An arginine on one helix of the target meets acidic side chains from both chains of the starting antibody. The target is the DNA binding domain of 6-O-methylguanine DNA methyltransferase from Alphaproteobacteria, and the binder is an Fv. All structures and outcomes here are computed, not measured.

Target sequence: MRRALLGYVGEIPVGSVVEVATLAEALNLPARHVAHILSRLGDDEAELLPWHRVIPRGGAFTKAQMGRPRTIRQIGLLQAEGVPFVDGDRLDMASVTCWQPPDTHLSTFWADLEDDEPA

Starting design: VH: QVQLVQSGAEVKKPGASVKVSCKASGYTFTDYVINWVRQATGQGLEWMGWMNPGNGVTGYAQKFQGRVTMTRNTSISTAYMELSSLRSEDTAVYYCARGGPITIGSFLERMDVWGQGTTVTVSS VL: QSVLTQPPSVSAAPGQKVTISCSGSSSDVDPDSVYWYQQLPGTAPKLLIYSNKKRPSGIPDRFSGSKSGTSATLGITGLQTGDEADYYCGTDDSTRPNYVVFGGGTKLTVL

A model of the two together, with the target as the first chain:
């Protein structure tokens, strides 16, 4: 669940992006649930994970999102990585590199962690 | 040892340009952003902009837009800042500073390694 | 316009503690990602605090950072004469991507 999502997020390469819906599909979760988990990252997690590479549908930020300092920071981090934008609030989705989570690798990752759980 | 070593002091006339170099060593140059910050005598720090050495992308403070150019040569791990149309109020110490790793989502707020500074004096 | 406000100076005796404030002045600047620099006379600035409260390796724990709302504080305990320096806060602009704002600086005198 949360660990599976953060595992995927940690694998997104520099300069690549993934839509929230793509991660939600790979995890068999509602997109809103994925967005909620990412919105509640602690400061330490946000420093270590490339959360900024997870983008809204179509790479377009809403007006409400643009009012959040975290969104402005996300846009800045993406721009610094060379991710192309059409406007200040929209990625150039025709030009970006979209990352695809591996269907079986996430299951394998969490299977290794499950070995540490009490029966 | 991680360090940034800057070029020597410069004396310029108004209207000229200056190009300050900043040579990085002890780390992977293309993994970290380079910031440029200046400080006039007896004054505070003034951020000028940043440059990503891996791809050449830059962002400039509005005050310097149109007069500053930040570049790099990755083969010698060196960043450059060029300021044109110099005025007497550009007299300052110019610093390069490494930001945090580009590979994580926090790079501008951690200027953890600074160059020694380059004094640029603009006088007629 | 700069919107980070610091007191121009503070002073205290060796062994005492001081705090240095850094305040955002509008909703357009949010000090949620505050960092602090120490500048000893004639030297380059040195990172003391990042991410509001985190210390880089080598910074002693008598330097601390905290934040409440749009206001941030650098705390220094057990003052030493070597702490006499200029102190600057910085933050990311809350409305412009990749845009750094510095405070005006605070001169600390250790009497």
């Amino acid at each position: 669940m949360r660990r599976a999502l953060l595992g995927y997020v940690g694998e997104i390469p520099v300069g690549s992006v993934v839509e929230v819906a793509t991660l939600a599909e790979a995890l068999n979760l509602p997109a809103r649930h994925v967005a909620h988990i990412l919105s509640r990252l602690g400061d330490d997690e946000a420093e270590l994970l490339p959360w900024h590479r997870v983008i809204p549908r179509g790479g377009a930020f809403t007006k409400a999102q643009m009012g959040r300092p975290r969104t402005i920071r996300q846009i800045g981090l993406l721009q610094a990585e060379g991710v192309p934008f059409v406007d200040g609030d929209r990625l150039d989705m025709a030009s970006v590199t979209c990352w695809q989570p591996p269907d079986t690798h996430l299951s394998t990752f969490w299977a290794d962690l499950e070995d540490d759980e009490p029966a | 040892q991680v360090q940034l070593v800057q070029s020597g002091a410069e004396v310029k006339k108004p209207g000229a340009s200056v190009k300050v170099s900043c040579k990085a060593s002890g780390y992977t140059f293309t993994d970290y952003v380079i910031n440029w910050v200046r400080q006039a005598t007896g004054q505070g720090l003034e951020w000028m902009g940043w440059m990503n050495p891996g791809n050449g992308v830059t962002g400039y403070a509005q005050k310097f837009q149109g007069r500053v150019t930040m570049t790099r040569n990755t083969s010698i791990s060196t960043a450059y800042m060029e300021l044109s149309s110099l005025r007497s109020e550009d007299t300052a110490v110019y610093y390069c500073a490494r930001g945090g790793p580009i590979t994580i989502g926090s790079f501008l707020e951690r200027m953890d390694v600074w160059g020694q500074g380059t004094t640029v004096t603009v006088s007629s | 316009q700069s919107v980070l406000t610091q007191p121009p100076s503070v002073s205290a005796a060796p062994g005492q503690k001081v705090t240095i404030s850094c305040s955002g002045s509008s909703s357009d600047v949010d000090p949620d990602s505050v960092y602090w620099y120490q500048q000893l006379p004639g030297t380059a600035p040195k990172l003391l605090i990042y991410s509001n409260k985190k210390r880089p390796s080598g910074i002693p724990d008598r330097f601390s950072g905290s934040k409440s709302g749009t206001s941030a504080t650098l705390g220094i305990t057990g003052l030493q004469t070597g702490d006499e320096a200029d102190y600057y806060c910085g933050t990311d602009d809350s409305t412009r991507p990749n845009y750094v704002v510095f405070g005006g600086g605070t001169k600390l005198t250790v009497l």

Binder residues carry H: for heavy or L: for light, while target residues, such as that arginine, R73, have no prefix. Numbering is sequential along each chain. Each variant is made from the best design so far, the parent, and compared with it.

## Variant 1

H:V57 grazes Q79, A80 and G82, H:R110 forms a salt bridge with E47, and L:D30 brushes P69. What does H:V57Y/H:R110G/L:D30G do?

It ranks far worse, and the complex cannot be modelled reliably. Losing the charge pair with E47 is a plausible cause, though the mutations are not tested separately.

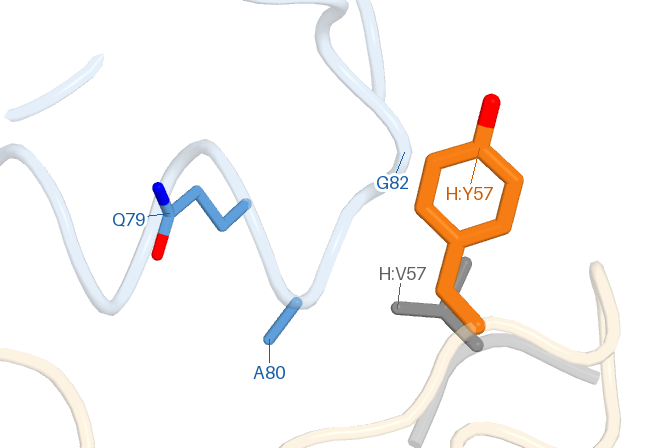
H:V57Y beside Q79, A80 and G82, with the old side chain gray, the new one orange and target residues blue. Here and below, any dashes link polar atoms that lie close in one sampled model; the text goes by what most predictions agree on, which may be fewer bonds.

## Variant 2

H:F107 rests on L77 and A80, L:S33 grazes R73, and L:N98 hydrogen-bonds to the G76 backbone. How does H:F107L/L:S33E/L:N98Y fare?

The predicted effect is negative. Both H:L107 and L:E33 merely brush R73, while L:Y98 lies against G76 and A80 without the hydrogen bond. H:N55 also loses its bond to A80. The tyrosine's packing probably cannot repay these losses.

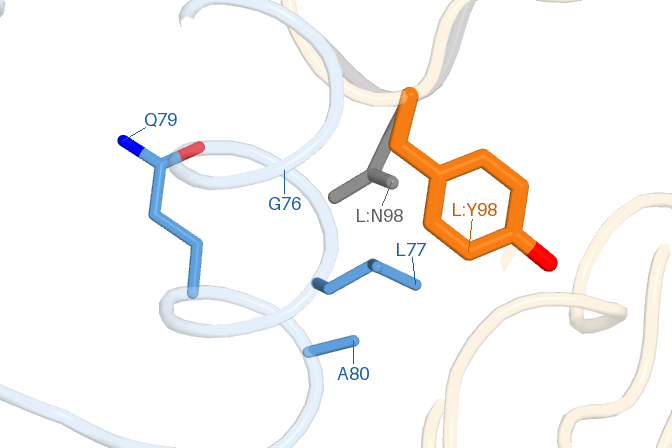
L:N98Y with G76, L77, Q79 and A80.

## Variant 3

H:N55 hydrogen-bonds to the backbone of A80 and E81, H:T103 has no stable contact, H:R110 pairs with E47, and L:D92 with R73. What follows from H:N55D/H:T103I/H:R110N/L:D92N?

This variant is far inferior by the score and has no dependable pose. Removing the arginine may again matter, and aspartate cannot donate hydrogen bonds to backbone carbonyls as asparagine can.

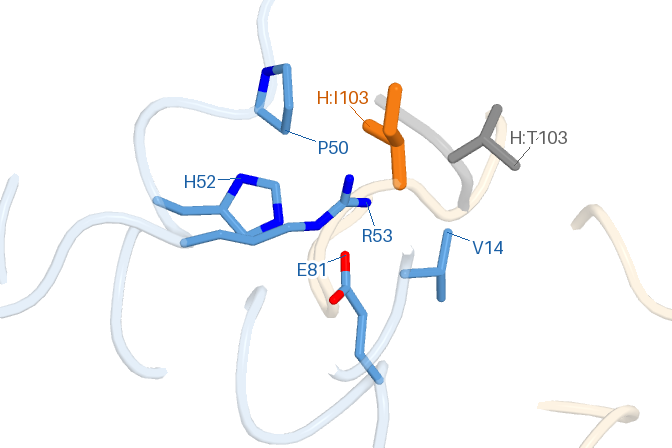
H:T103I laid onto the parent's pose, near V14, P50, H52, R53 and E81.

## Variant 4

H:G105 lightly touches R73 and L77, H:R110 pairs with E47, L:S51 has no steady partner, and L:P97 sits against I72 and I75. Where does H:G105Y/H:R110I/L:S51H/L:P97L rank?

It ranks far worse, with no trustworthy placement. Besides the missing positive charge, a tyrosine in place of glycine may crowd CDR-H3, the third heavy-chain binding loop.

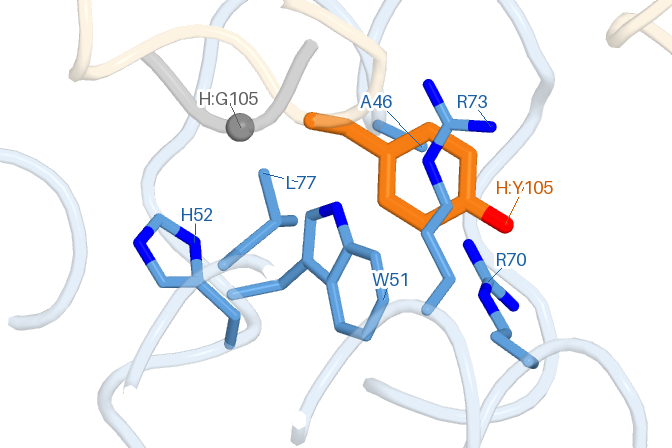
H:G105Y laid onto the parent's pose, among A46, W51, H52, R70, R73 and L77.

## Variant 5

H:G105V/L:S94I/L:P97N changes the same glycine and proline, plus a serine lying against P69. What happens with H:R110 left in place?

The predicted effect is strongly negative, and the pose is uncertain. Branched valine may restrict a backbone that needs glycine's freedom, while polar asparagine seems a poor partner for I72 and I75.

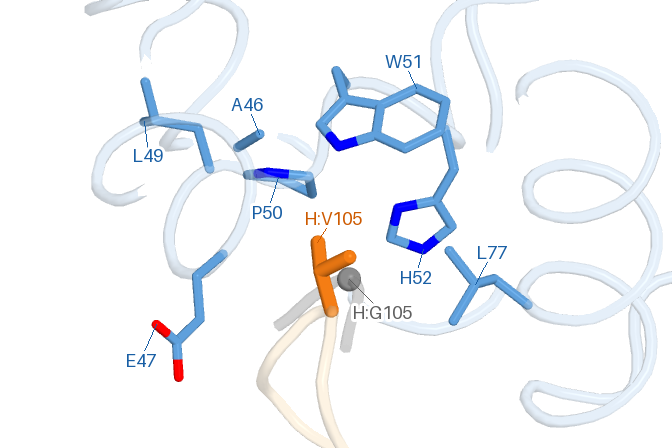
H:G105V with A46, E47, L49, P50, W51, H52 and L77.

## Variant 6

L:K54 makes a salt bridge with E47, and L:R96 just reaches I72. How does L:K54N/L:R96W compare with the parent?

By the score it is far inferior, and no reliable complex emerges. Both mutations remove positive charge, and the lysine's attraction to E47 is the more evident loss.

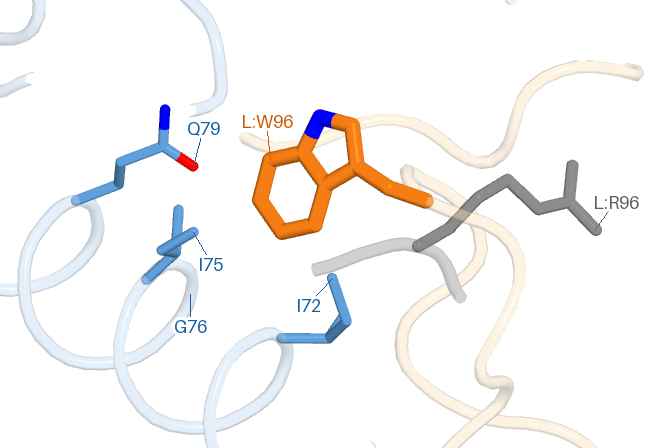
L:R96W near I72, I75, G76 and Q79.

## Variant 7

H:N55 bonds to the backbone of A80 and E81, H:V57 skims that same stretch, and L:K54 pairs with E47. What comes of H:N55L/H:V57D/L:K54N?

The variant ranks far worse and cannot be placed with confidence. Leucine's side chain makes no hydrogen bonds and asparagine makes no salt bridge, so either loss could contribute.

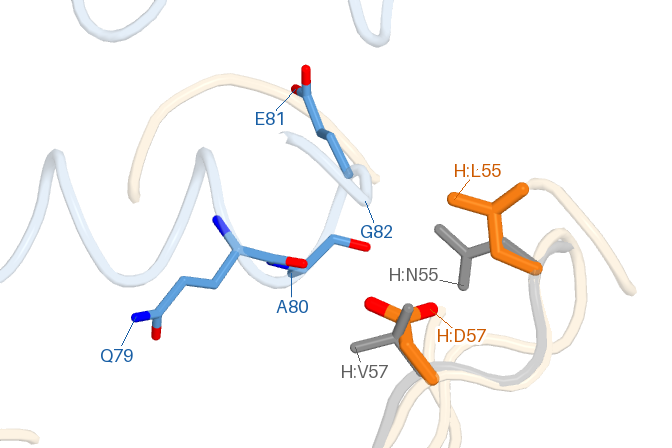
H:N55L/H:V57D laid onto the parent's pose, beside Q79, A80, E81 and G82.

## Variant 8

Neither H:I102 nor H:T103 touches the target consistently. What should we expect from H:I102Q/H:T103V?

The predicted effect is large and negative, leaving no dependable pose. The parent's contacts do not explain this, although these residues might help shape CDR-H3.

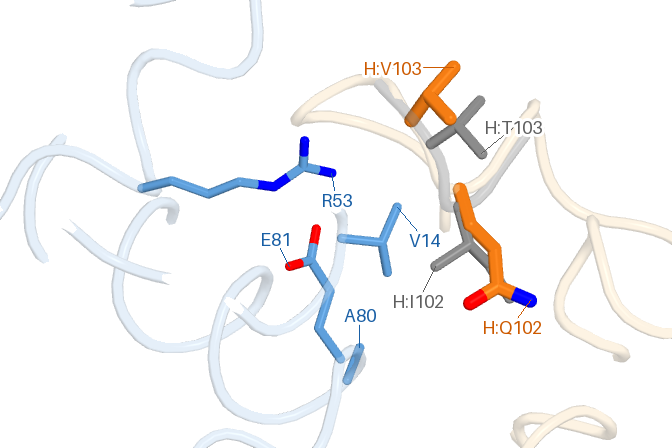
H:I102Q/H:T103V laid onto the parent's pose, near V14, R53, A80 and E81.

## Variant 9

H:T103 lacks a steady contact, H:I104 grazes E47, H:S106 grazes E47 and R73, and L:D92 forms a salt bridge with R73. How does H:T103S/H:I104R/H:S106N/L:D92L fare?

It ranks better and becomes the parent. H:R104 lies against L48, H:N106 hydrogen-bonds to W51, and the backbones of H:S103 and H:I102 bond to R53. H:I102 also settles against V14 and E81, and L:L92 against R73.

The broader CDR-H3 contact probably outweighs losing the salt bridge and the bonds from H:N55 to A80 and L:N98 to G76. No single mutation can take the credit.

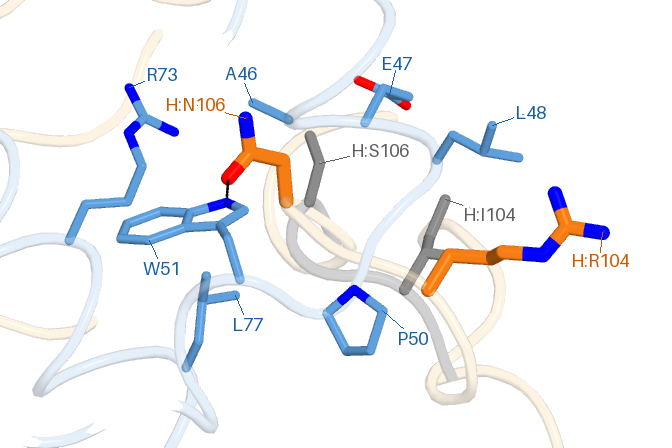
H:I104R/H:S106N with A46, E47, L48, P50, W51, R73 and L77.

## Variant 10

H:E109 pairs with R73, while L:V100 has no lasting target contact. What is the effect of H:E109D/L:V100I?

The variant is superior by the score, so both mutations are carried forward. The shorter acid keeps the salt bridge, and L:I100 still has no steady partner. The contacts leave the gain unexplained.

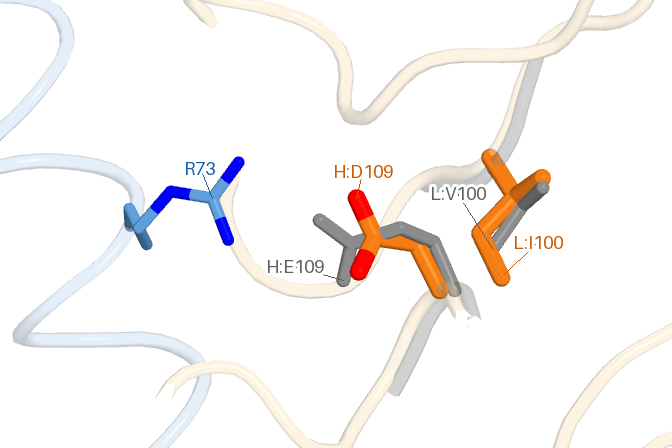
H:E109D/L:V100I with R73, the old binder laid onto the new pose.

## Variant 11

H:I102 rests on V14 and bonds through its backbone to R53, whereas L:P31 and L:Y35 make no stable contact. Where does H:I102L/L:P31L/L:Y35F land?

The predicted effect is positive, making this the new parent. H:L102 keeps the R53 bond but not the V14 packing. Elsewhere, H:N106 now nestles against W51 and L:Y50 hydrogen-bonds to E47, while H:D109 loses its R73 bridge and L:K54 its packing against D44. The benefit may be indirect, arising as the loops resettle.

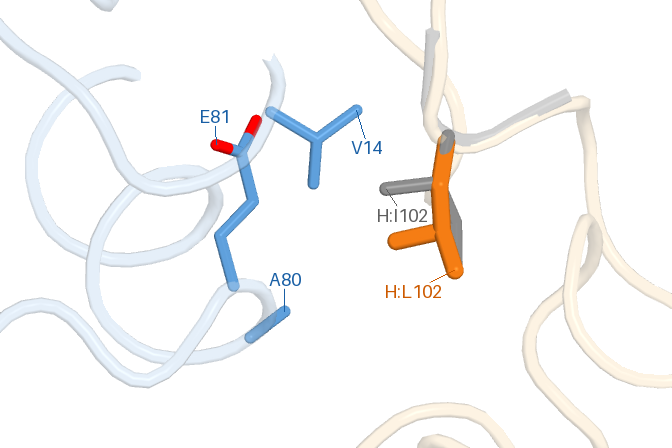
H:I102L near V14, A80 and E81.

## Variant 12

H:N52 hydrogen-bonds to the A80 backbone, L:L92 leans on R73, and L:P97 on I72 and I75. What does H:N52F/L:L92F/L:P97S bring?

It ranks far worse. H:F52 trades the hydrogen bond for contact with V14, L:F92 stays on R73, and L:S97 has no steady contact. H:N106 and H:R110 lose packing too, though H:D109 regains its bridge. Giving up the backbone bond and the hydrophobic patch likely contributes.

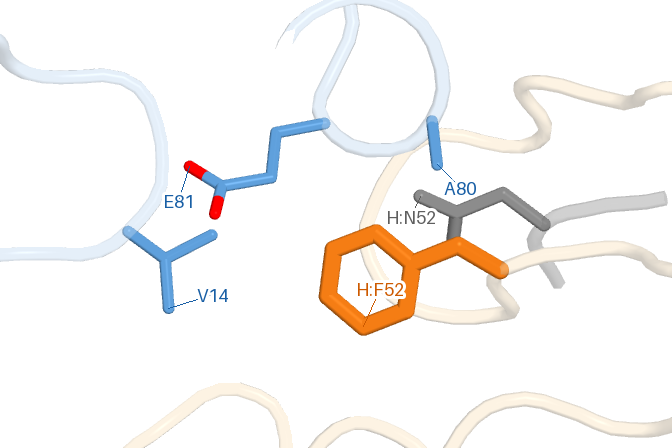
H:N52F with V14, A80 and E81.

## Variant 13

H:S103 now only brushes V14, P50 and R53, and L:I100 has no stable contact. H:R104 rests on L48, while H:N106 fits against A46 and W51, hydrogen-bonding to the latter. How does H:S103T/H:R104I/H:N106A/L:I100V compare?

It is far inferior by the score. H:I104 shifts to E47, H:T103 grazes R53, and H:A106 only skims L77. Backbone bonds from H:L102 to R53 and from H:G105 to E47 and L49 disappear, suggesting that the replaced loop side chains help position the main chain.

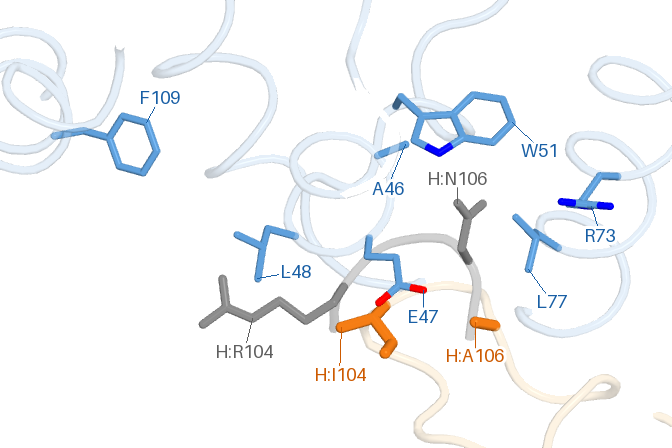
H:R104I/H:N106A with target residues A46, E47, L48, W51, R73, L77 and F109.

## Variant 14

H:G105 bonds backbone to backbone with E47 and L49. In this parent, L:N98 hydrogen-bonds to Q79 and the G76 backbone. What happens with H:G105T/L:N98Q?

The predicted effect is strongly negative. H:T105 keeps E47, drops L49 and gains A46, R73 and L77, while L:Q98 touches G76 and L77 without hydrogen bonds. H:R104 and H:N106 turn to E47, and the loop's bonds to W51 and R53 vanish. The new contacts apparently cannot replace the arrangement that glycine allows.

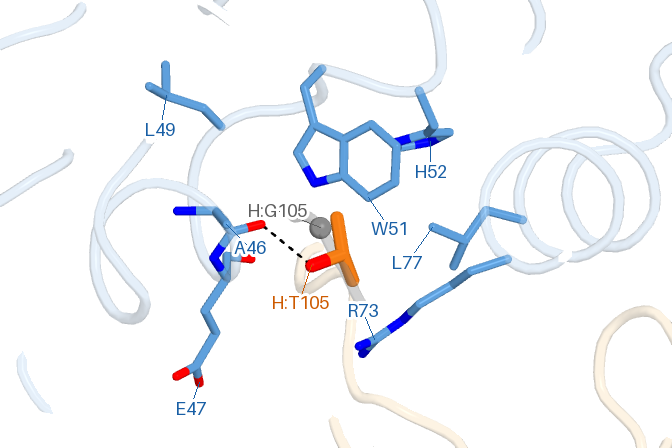
H:G105T among A46, E47, L49, W51, H52, R73 and L77.

## Variant 15

H:N55 bonds to the E81 backbone, H:R104 lies on L48, and H:F107 sits among H52, L77, A80 and E81. Where does H:N55T/H:R104I/H:F107Y rank?

It ranks far worse. H:Y107 adds hydrogen bonds to E81 and the L77 backbone, but H:T55 and H:I104 make only glancing contact. H:G105 loses its bond to L49, and H:N106 its bond to W51. As in variant 13, isoleucine at H:104 accompanies lost loop bonds, hinting that arginine supports them.

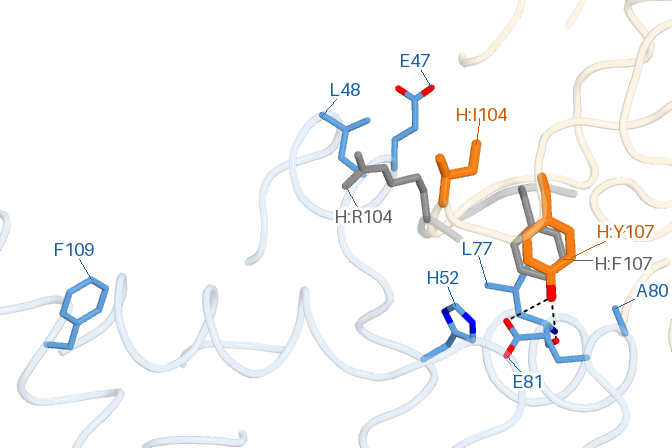
H:F107Y/H:R104I with target residues E47, L48, H52, L77, A80, E81 and F109.

## Variant 16

L:D30 and L:S94 both lie against P69, and L:S33 brushes R73. What results from L:D30M/L:S33D/L:S94L?

By the score, the variant is far inferior. L:M30 and L:L94 remain on P69, and both L:D33 and H:D109 form salt bridges with R73. However, L:D33 also sits close to D43, so repulsion between the acids may outweigh that attraction.

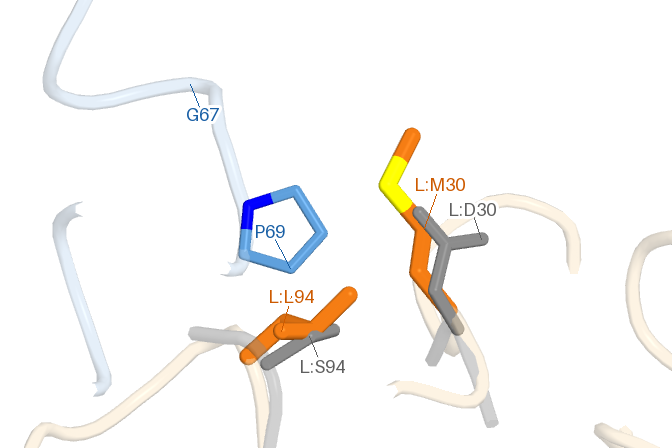
L:S94L/L:D30M beside G67 and P69.

## What the predictions favor

The best design is variant 11, which includes the mutations of variants 9 and 10. It ranks far better than the start, and its interface is predicted with confidence.

Final design: VH: QVQLVQSGAEVKKPGASVKVSCKASGYTFTDYVINWVRQATGQGLEWMGWMNPGNGVTGYAQKFQGRVTMTRNTSISTAYMELSSLRSEDTAVYYCARGGPLSRGNFLDRMDVWGQGTTVTVSS VL: QSVLTQPPSVSAAPGQKVTISCSGSSSDVDLDSVFWYQQLPGTAPKLLIYSNKKRPSGIPDRFSGSKSGTSATLGITGLQTGDEADYYCGTLDSTRPNYIVFGGGTKLTVL

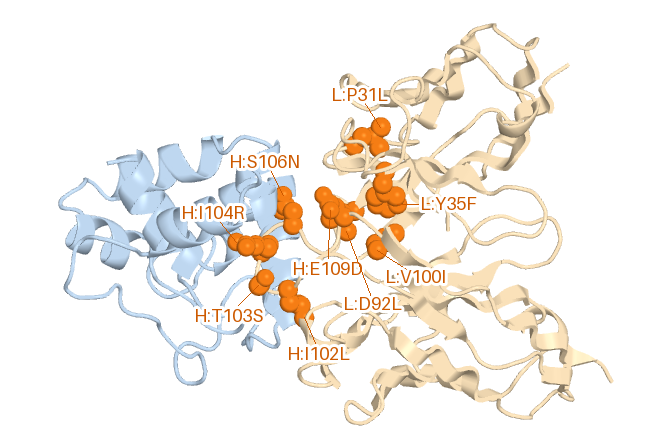
The whole final complex, with the target pale blue, the binder pale orange and side chains that differ from the start as orange spheres.

The predictions favor a CDR-H3 whose backbone meets the target, with H:L102 bonding to R53 and a glycine at H:105 bonding to E47 and L49. Around that glycine, they favor a long arginine at H:104 against L48, an asparagine at H:106 for W51, and a phenylalanine at H:107 which, with H:L108, covers L77 and A80. Because mutations came in groups, these individual preferences are inferences.

Acidic E47 appears to want positive partners at H:110 and L:54. The stretch from G76 to E81 suits the short amides of H:N52, H:N55 and L:N98, with H:W50 against A80, while I72 and I75 suit the nonpolar ring of L:P97. R73 is more accommodating, accepting leucine at L:92 while pairing with L:D32.

The predictions argue against removing the positive charges near E47, enlarging H:G105, making L:P97 polar, replacing the backbone-binding asparagines or placing an acid beside D43. An added hydrogen bond or salt bridge is not expected to help if CDR-H3 loses its fit against W51 and its neighbors in exchange.